Designing a minibinder against a GCN5 family acetyltransferase

The surface this binder covers, on a GCN5 family acetyltransferase from a Chloroflexota bacterium, has two main parts. One is a helix carrying acidic side chains beside hydrophobic ones. The other is a stretch of strand and loop with exposed aromatic rings. The binder, an 89-residue helical protein, lays its fourth helix across both, with further contacts from its first and third.

Target sequence: MTEITTNRLVLRKAITETEKNSLVSLLNDWDVARWLTNVPYPYTYNDLEDYLLISGSNELDLNIFINDQIIGRVGLTYDKEDNYYDLGYFLGKDFWSKGYATEASESLLNYALDNLDSPKIKSGYFIDNIRSGNTLKKLGFKEIGIKKWYSLANKKEMDLMLMVL

Starting binder sequence: MVSSEVRKKALAKIKKEIEELRQQAKDNGEISDEDFNELKHLFEAIANGKYGEEDRKKLKEIASKLSDDLKTRFLKALIRLRGLVKQEQ

Computed backbone of the complex, before any changes:
């Protein structure tokens, strides 16, 4: 099972029931959920359980911990049809602006580059999410175009900036 | 376009995607005819807002038979369908 240790963080798949409830609380926050492409609001335990069915066999979809406290997730999801990995992440609001998103994402990307054969990596962010845009640019992603995406949380179409590494 | 029309368009698009994925799973030989028909019933239950714990158990069982690629795409599409259906008022 994949486990990655950074300077401050541990990225791992294992999650307890208490940690699942914490993760639900992090996502059941409008300021967090509104920026994620497939997260409904309000966010519930059953929503997390449905997501974990997806995550179950993906060794590159990991929980982010600092001092044994779960603070978010980061993952690479493979698209076999178009042969690329999609980088996604979130942090609970209290953990923003501390460099954790960059640290977690960079570590996972380096792991993928070391262990996969020349992977193509993409990502994206809702355009008004300047913080996420800045993180992706710092990681080396370049903007390649905009598409419309119906946001479950916002209940409307929003502009999603597509990015490639 | 008004908010309800945009939601209806997104709903139609995701329903089409789910049917294509269901057919692909059968065409790839990943599921039986029985599972293929059961997925249709589960999809209809979700689309009509009648998705419960027994439906979740059936979905989990059938999804476990799918390749990782189809499982991921199918479950993502179903999560999105559920989210769109929940917004019906």
């Amino acid at each position: 099972m994949t486990e990655i240790t950074t300077n401050r963080l541990v990225l791992r798949k294992a999650i307890t029931e208490t940690e699942k409830n914490s993760l639900v609380s992090l996502l059941n926050d409008w300021d967090v959920a509104r920026w994620l492409t497939n997260v409904p609001y309000p966010y519930t335990y059953n929503d997390l359980e449905d997501y974990l069915l997806i995550s179950g066999s993906n060794e590159l979809d990991l929980n982010i911990f600092i001092n044994d406290q779960i603070i978010g997730r980061v993952g690479l999801t493979y698209d076999k049809e178009d042969n690329y990995y999609d980088l996604g992440y979130f942090l609970g609001k209290d953990f923003w602006s501390k460099g954790y998103a960059t640290e977690a994402s960079e570590s996972l990307l380096n792991y993928a580059l070391d262990n996969l054969d020349s992977p193509k990596i993409k990502s994206g962010y809702f355009i008004d999410n300047i913080r996420s845009g800045n993180t992706l640019k710092k990681l080396g992603f370049k903007e390649i175009g905009i598409k419309k995406w119906y946001s479950l949380a916002n209940k409307k179409e929003m502009d999603l900036m597509l990015m490639v590494l | 376009m008004v908010s309800s029309e945009v939601r209806k368009k997104a709903l139609a698009k995701i329903k089409k995607e789910i049917e294509e994925l269901r057919q692909q799973a059968k065409d790839n030989g990943e599921i039986s005819d029985e599972d293929f028909n059961e997925l249709k019933h589960l999809f209809e239950a979700i689309a009509n807002g009648k998705y419960g714990e027994e439906d979740r158990k059936k979905l989990k069982e059938i999804a476990s038979k799918l390749s990782d690629d189809l499982k991921t795409r199918f479950l993502k599409a179903l999560i999105r369908l559920r989210g769109l259906v929940k917004q019906e008022q």

All structures and binding outcomes here come from computation, not from measurement. Each candidate carries one or two replacements in the binder and is compared with the parent sequence, meaning the best design up to that point.

The first candidate carries p.Lys76Gln, and its predicted interaction with the target is essentially unaffected. Lys76, in the binder's fourth helix, rests against the target's Ile54, and glutamine does the same, while the binder's Arg80 gains a contact with target Asn38. The contact at position 76 seems to need no positive charge. The parent sequence stays.

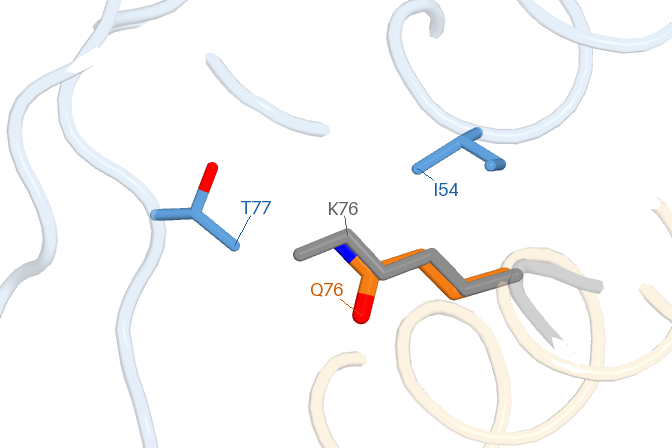
The p.Lys76Gln replacement beside target Ile54 and Thr77, with the old side chain gray, the new one orange and target residues blue. These views use one predicted model apiece and draw its polar contacts as dashes; the text goes by what most predictions agree on, which may be fewer bonds.

Carrying p.Lys86Glu, the modelled complex appears about as stable as that of the parent sequence. Lys86, near the end of the fourth helix, forms a salt bridge with the target's Asp47, whereas glutamate finds no lasting partner. Since even a charge reversal is tolerated, that bridge probably contributes little. Lysine is kept.

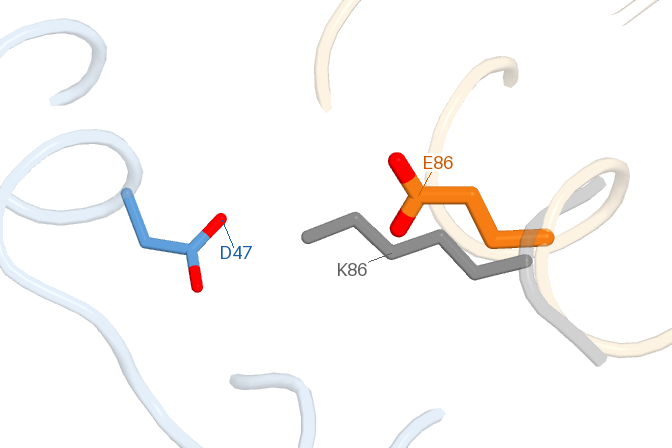
The p.Lys86Glu replacement with target Asp47.

The next change is p.Gln87Asn, and the predicted hold on the target is much tighter. Gln87, also in the fourth helix, hydrogen-bonds to the target's Tyr150 and the backbone of Leu152, and lies against Tyr150 and Lys155. Asparagine keeps the hydrogen bonds and the Lys155 contact but no longer leans on Tyr150. One methylene shorter, it may make the same bonds with less crowding or less flexibility to give up. This candidate becomes the parent sequence.

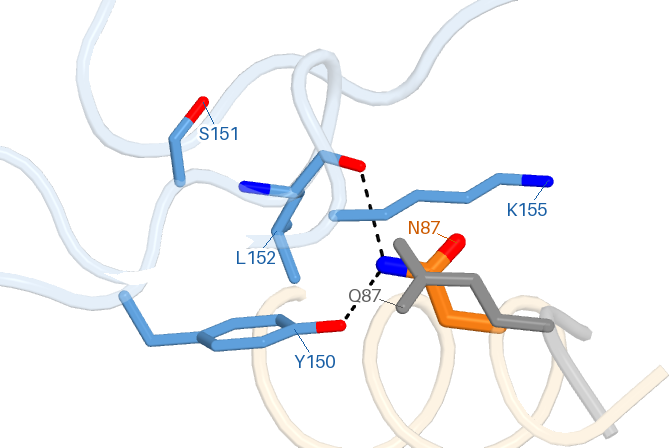
The p.Gln87Asn replacement among target Tyr150, Ser151, Leu152 and Lys155.

With p.Arg56Met, the computed verdict is that binding worsens. From the third helix, Arg56 touches the target's Asn46 and forms a salt bridge with Asp50, and methionine maintains neither contact. Elsewhere, the binder's Arg82 loses its bridge to target Asp47, while Lys86 gains a hydrogen bond to the backbone of target Pro42. Removing a positive charge from beside an acidic patch is the likely cost, and Arg56 stays.

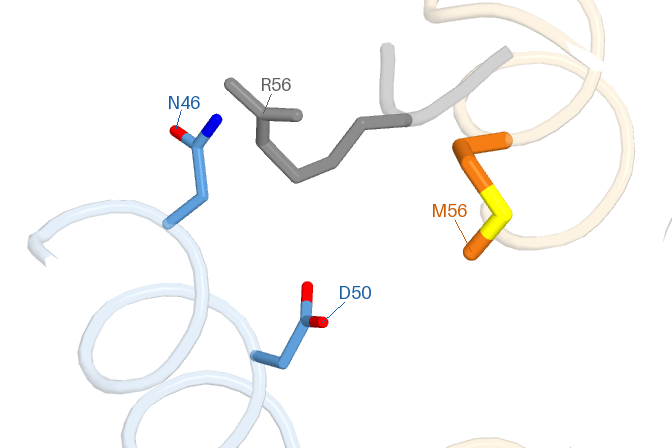
The p.Arg56Met replacement with target Asn46 and Asp50.

Together, p.Lys60Ile and p.Gly83Tyr are predicted to be highly detrimental to binding. In the parent sequence, Lys60 of the third helix lies against the target's Leu53, and Gly83 of the fourth just grazes Leu152. The candidate cannot be placed reliably on the target, so its contacts are unknown. A tyrosine ring may not fit where glycine sat, but neither replacement is tested alone, and both are dropped.

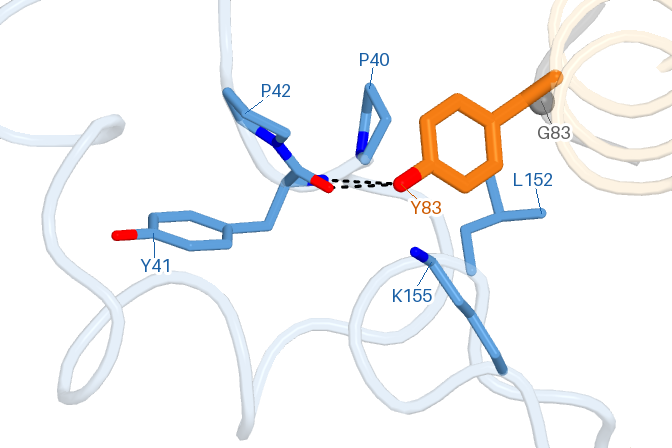
The p.Gly83Tyr replacement with target Pro40, Tyr41, Pro42, Leu152 and Lys155.

The predicted interaction between the target and the p.Val6Leu variant suffers badly. Valine and leucine, at this first-helix position, both contact the target's Tyr150 and Glu157. However, the binder's Asn87 loses its hydrogen bond to Tyr150. The longer side chain may disturb how that ring sits between the first and fourth helices, which would explain why a conservative swap costs so much. Valine remains.

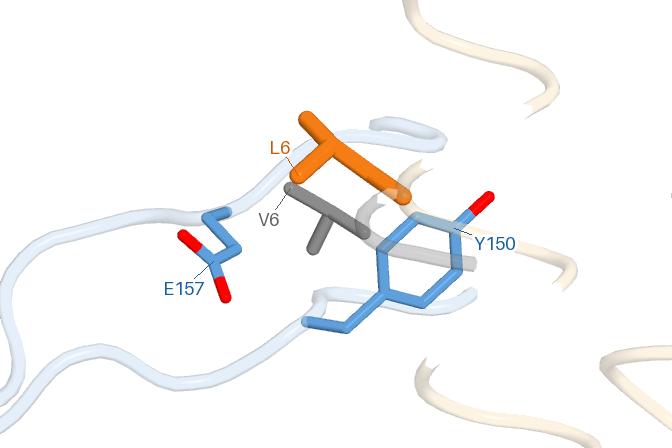
The p.Val6Leu replacement against target Tyr150 and Glu157.

Carrying p.Ser3Asp and p.Arg7Leu, both in the first helix, the complex is predicted to be more stable than with the parent sequence. Ser3 only brushes the target's Lys155, and aspartate makes no persistent contact. Leu7 takes over from arginine against target Tyr150, and the binder's Arg82 settles against target Asp50. Leucine is a natural neighbor for an aromatic ring, and aspartate can stabilize the start of a helix, but the credit cannot be divided. Both enter the parent sequence.

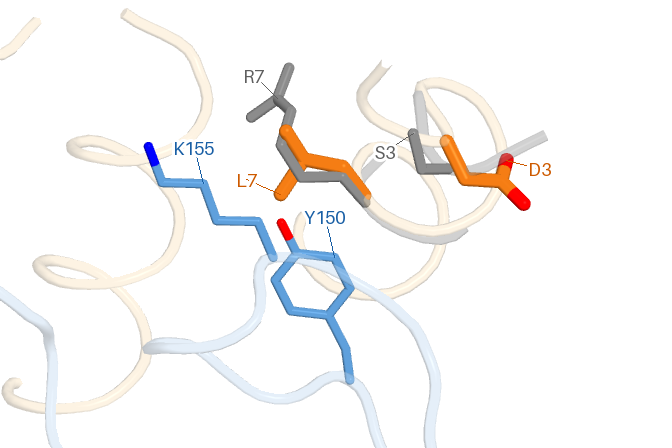
The p.Arg7Leu and p.Ser3Asp replacements with target Tyr150 and Lys155.

When the change is p.Arg82Lys, the binder's computed hold is tighter. In the current parent sequence, Arg82 of the fourth helix lies against the target's Asp50 and forms a salt bridge with it. Lysine bridges to both Asp47 and Asp50, while the binder's Lys86 gives up its own bridge to Asp47. The compact ammonium group may sit better between these carboxylates than arginine's broad tip does. Lys82 is carried forward.

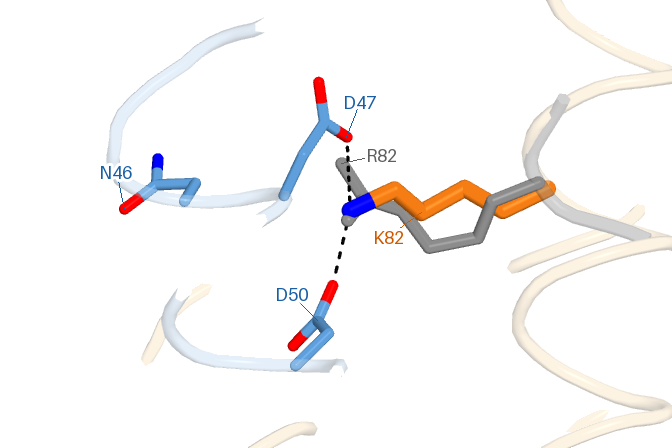
The p.Arg82Lys replacement with target Asn46, Asp47 and Asp50.

For p.Arg80Phe, predicted binding holds steady. The binder's Arg80, in the fourth helix, hydrogen-bonds to the target's Asn38 and the backbone of Tyr150, and rests on Trp149. Phenylalanine cannot make those bonds, but nestles against Trp149, Tyr150 and Leu152. The added hydrophobic contact seems to offset the lost polar ones. With no clear gain, arginine stays.

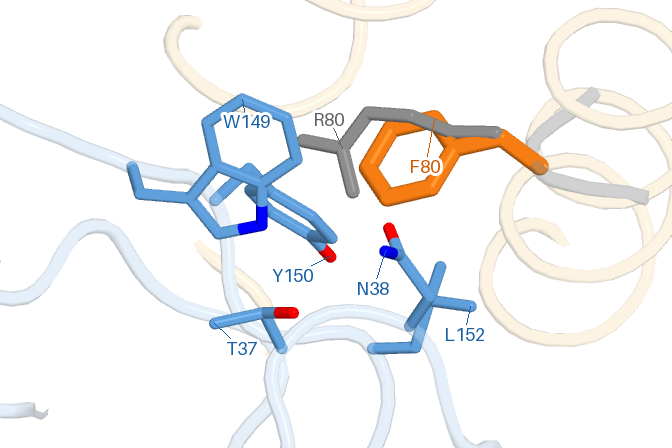
The p.Arg80Phe replacement among target Thr37, Asn38, Trp149, Tyr150 and Leu152.

The pairing of p.Ser32Asn and p.Asn87Gln is expected to be strongly detrimental to binding. Position 32 lies in a binder loop and has no stable target contact with either side chain. Glutamine at 87 keeps the hydrogen bonds and again presses on the target's Tyr150, while the binder's Lys86 loses the hydrogen bond it now makes to the backbone of target Pro42. The earlier result at position 87 points to glutamine as the likelier cause. Neither replacement is kept.

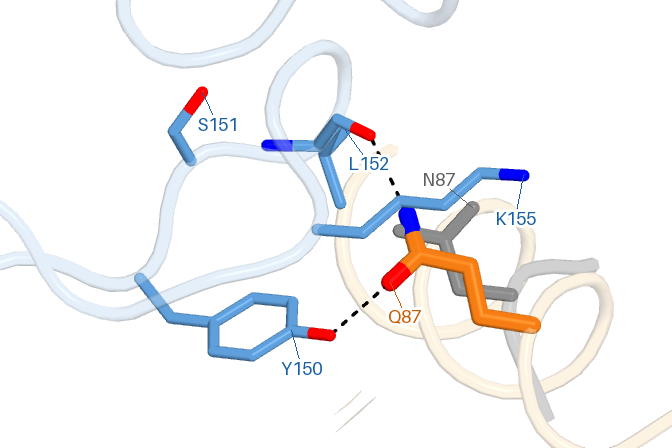
The p.Asn87Gln replacement with target Tyr150, Ser151, Leu152 and Lys155.

With p.Lys71Asn, the modelled interaction is largely unaffected. Lys71, in the fourth helix, makes only glancing contact with the target's Leu53 and Ser57, and asparagine just reaches Ser57. A position this peripheral probably has little to lose, and the parent sequence stands.

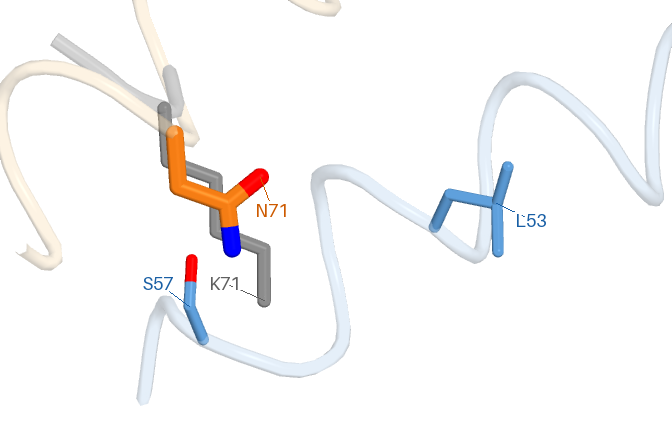
The p.Lys71Asn replacement near target Leu53 and Ser57.

Carrying p.Arg56Tyr and p.Lys71Asn, the computed complex appears less stable than that of the parent sequence. Tyr56 touches and hydrogen-bonds to the target's Asp50 in place of arginine's salt bridge, and the binder's Lys82 loses its bridge to target Asp47. Asn71 again skims target Ser57. Because Asn71 alone is neutral, tyrosine is the probable cause. As with methionine, an uncharged side chain seems a poor substitute at position 56, even one that can hydrogen-bond. Both replacements are set aside.

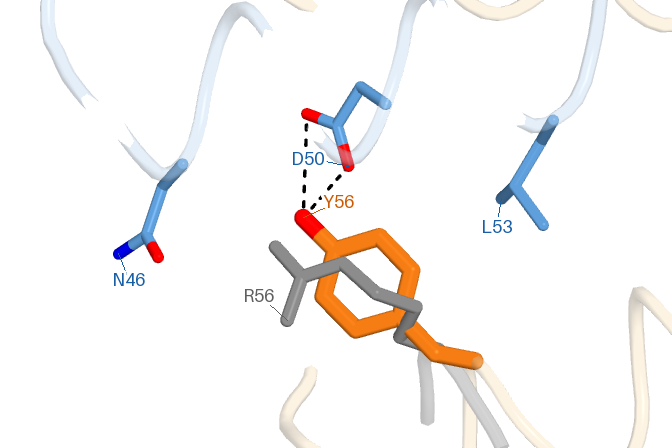
The p.Arg56Tyr replacement with target Asn46, Asp50 and Leu53.

Another change is p.Asp3Trp, and its predicted effect is a looser hold. Asp3, in the first helix, has no regular partner on the target, whereas tryptophan reaches the target's Lys156. That added contact does not explain the decline, so aspartate may help indirectly, through its charge or by steadying the helix. Asp3 stays.

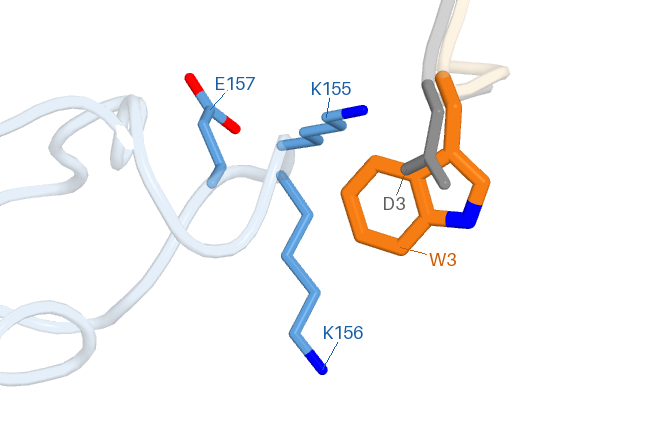
The p.Asp3Trp replacement near target Lys155, Lys156 and Glu157.

For p.Asn87Gln on its own, the computed verdict is much worse binding. Glutamine retains asparagine's hydrogen bonds to the target's Tyr150 and Leu152 backbone and its contact with Lys155. Once more it also leans on Tyr150, and the binder's Lys86 lets go of the target's Pro42 backbone. A large loss therefore occurs without p.Ser32Asn, supporting the idea that side-chain length matters here. Asparagine is retained.

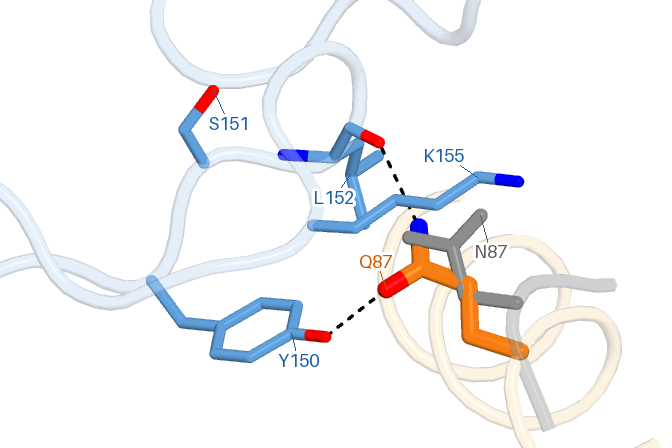
The p.Asn87Gln replacement alongside target Tyr150, Ser151, Leu152 and Lys155.

Tried in the current parent sequence, p.Lys76Gln is predicted to be neutral for binding. Both side chains rest against the target's Ile54, as before, probably through the hydrocarbon portion they share. Lysine stays.

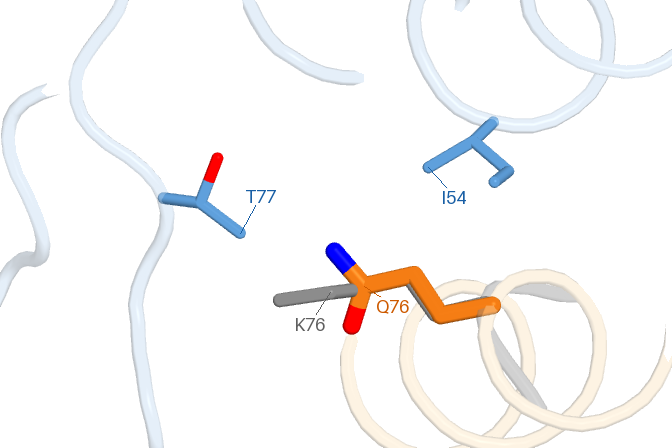
The p.Lys76Gln replacement with target Ile54 and Thr77.

The best design overall carries p.Ser3Asp, p.Arg7Leu, p.Arg82Lys and p.Gln87Asn. It is predicted to bind far better than the starting binder, and its interface is modelled with confidence.

Final binder sequence: MVDSEVLKKALAKIKKEIEELRQQAKDNGEISDEDFNELKHLFEAIANGKYGEEDRKKLKEIASKLSDDLKTRFLKALIRLKGLVKNEQ

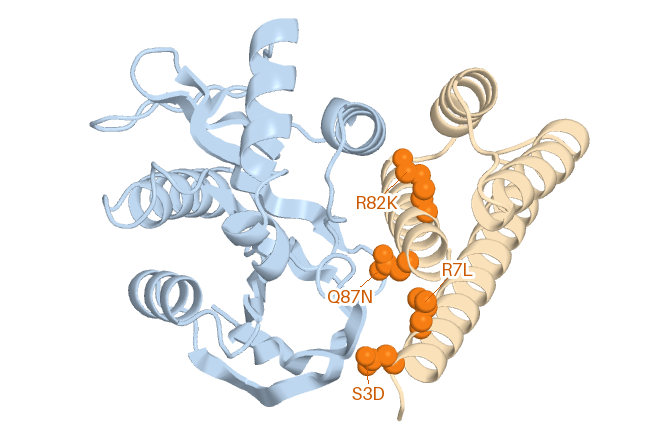
The whole final complex, with the target pale blue, the binder pale orange and side chains that differ from the start as orange spheres.

The predictions favor a close fit around the target's Tyr150. The binder's Val6, Leu7, Ala10 and Leu84 surround the ring, and Asn87 hydrogen-bonds to it and to the Leu152 backbone. Slightly longer side chains, leucine at 6 or glutamine at 87, are heavily penalized. Binder position 80, beside target Trp149, accepts either arginine or phenylalanine.

On the target's helix, the predictions favor positive charges facing Asp47 and Asp50, with arginine at binder position 56 and lysine at 82. The binder's Leu75 and Ile79 cover the hydrophobic patch around target Ile54, and Arg73 pairs with target Glu81, though these positions go untested. Binder positions 71, 76 and 86 tolerate the replacements tried. Besides extra length at 6 and 87, the models argue against an uncharged residue at 56, tryptophan at 3, and isoleucine at 60 combined with tyrosine at 83.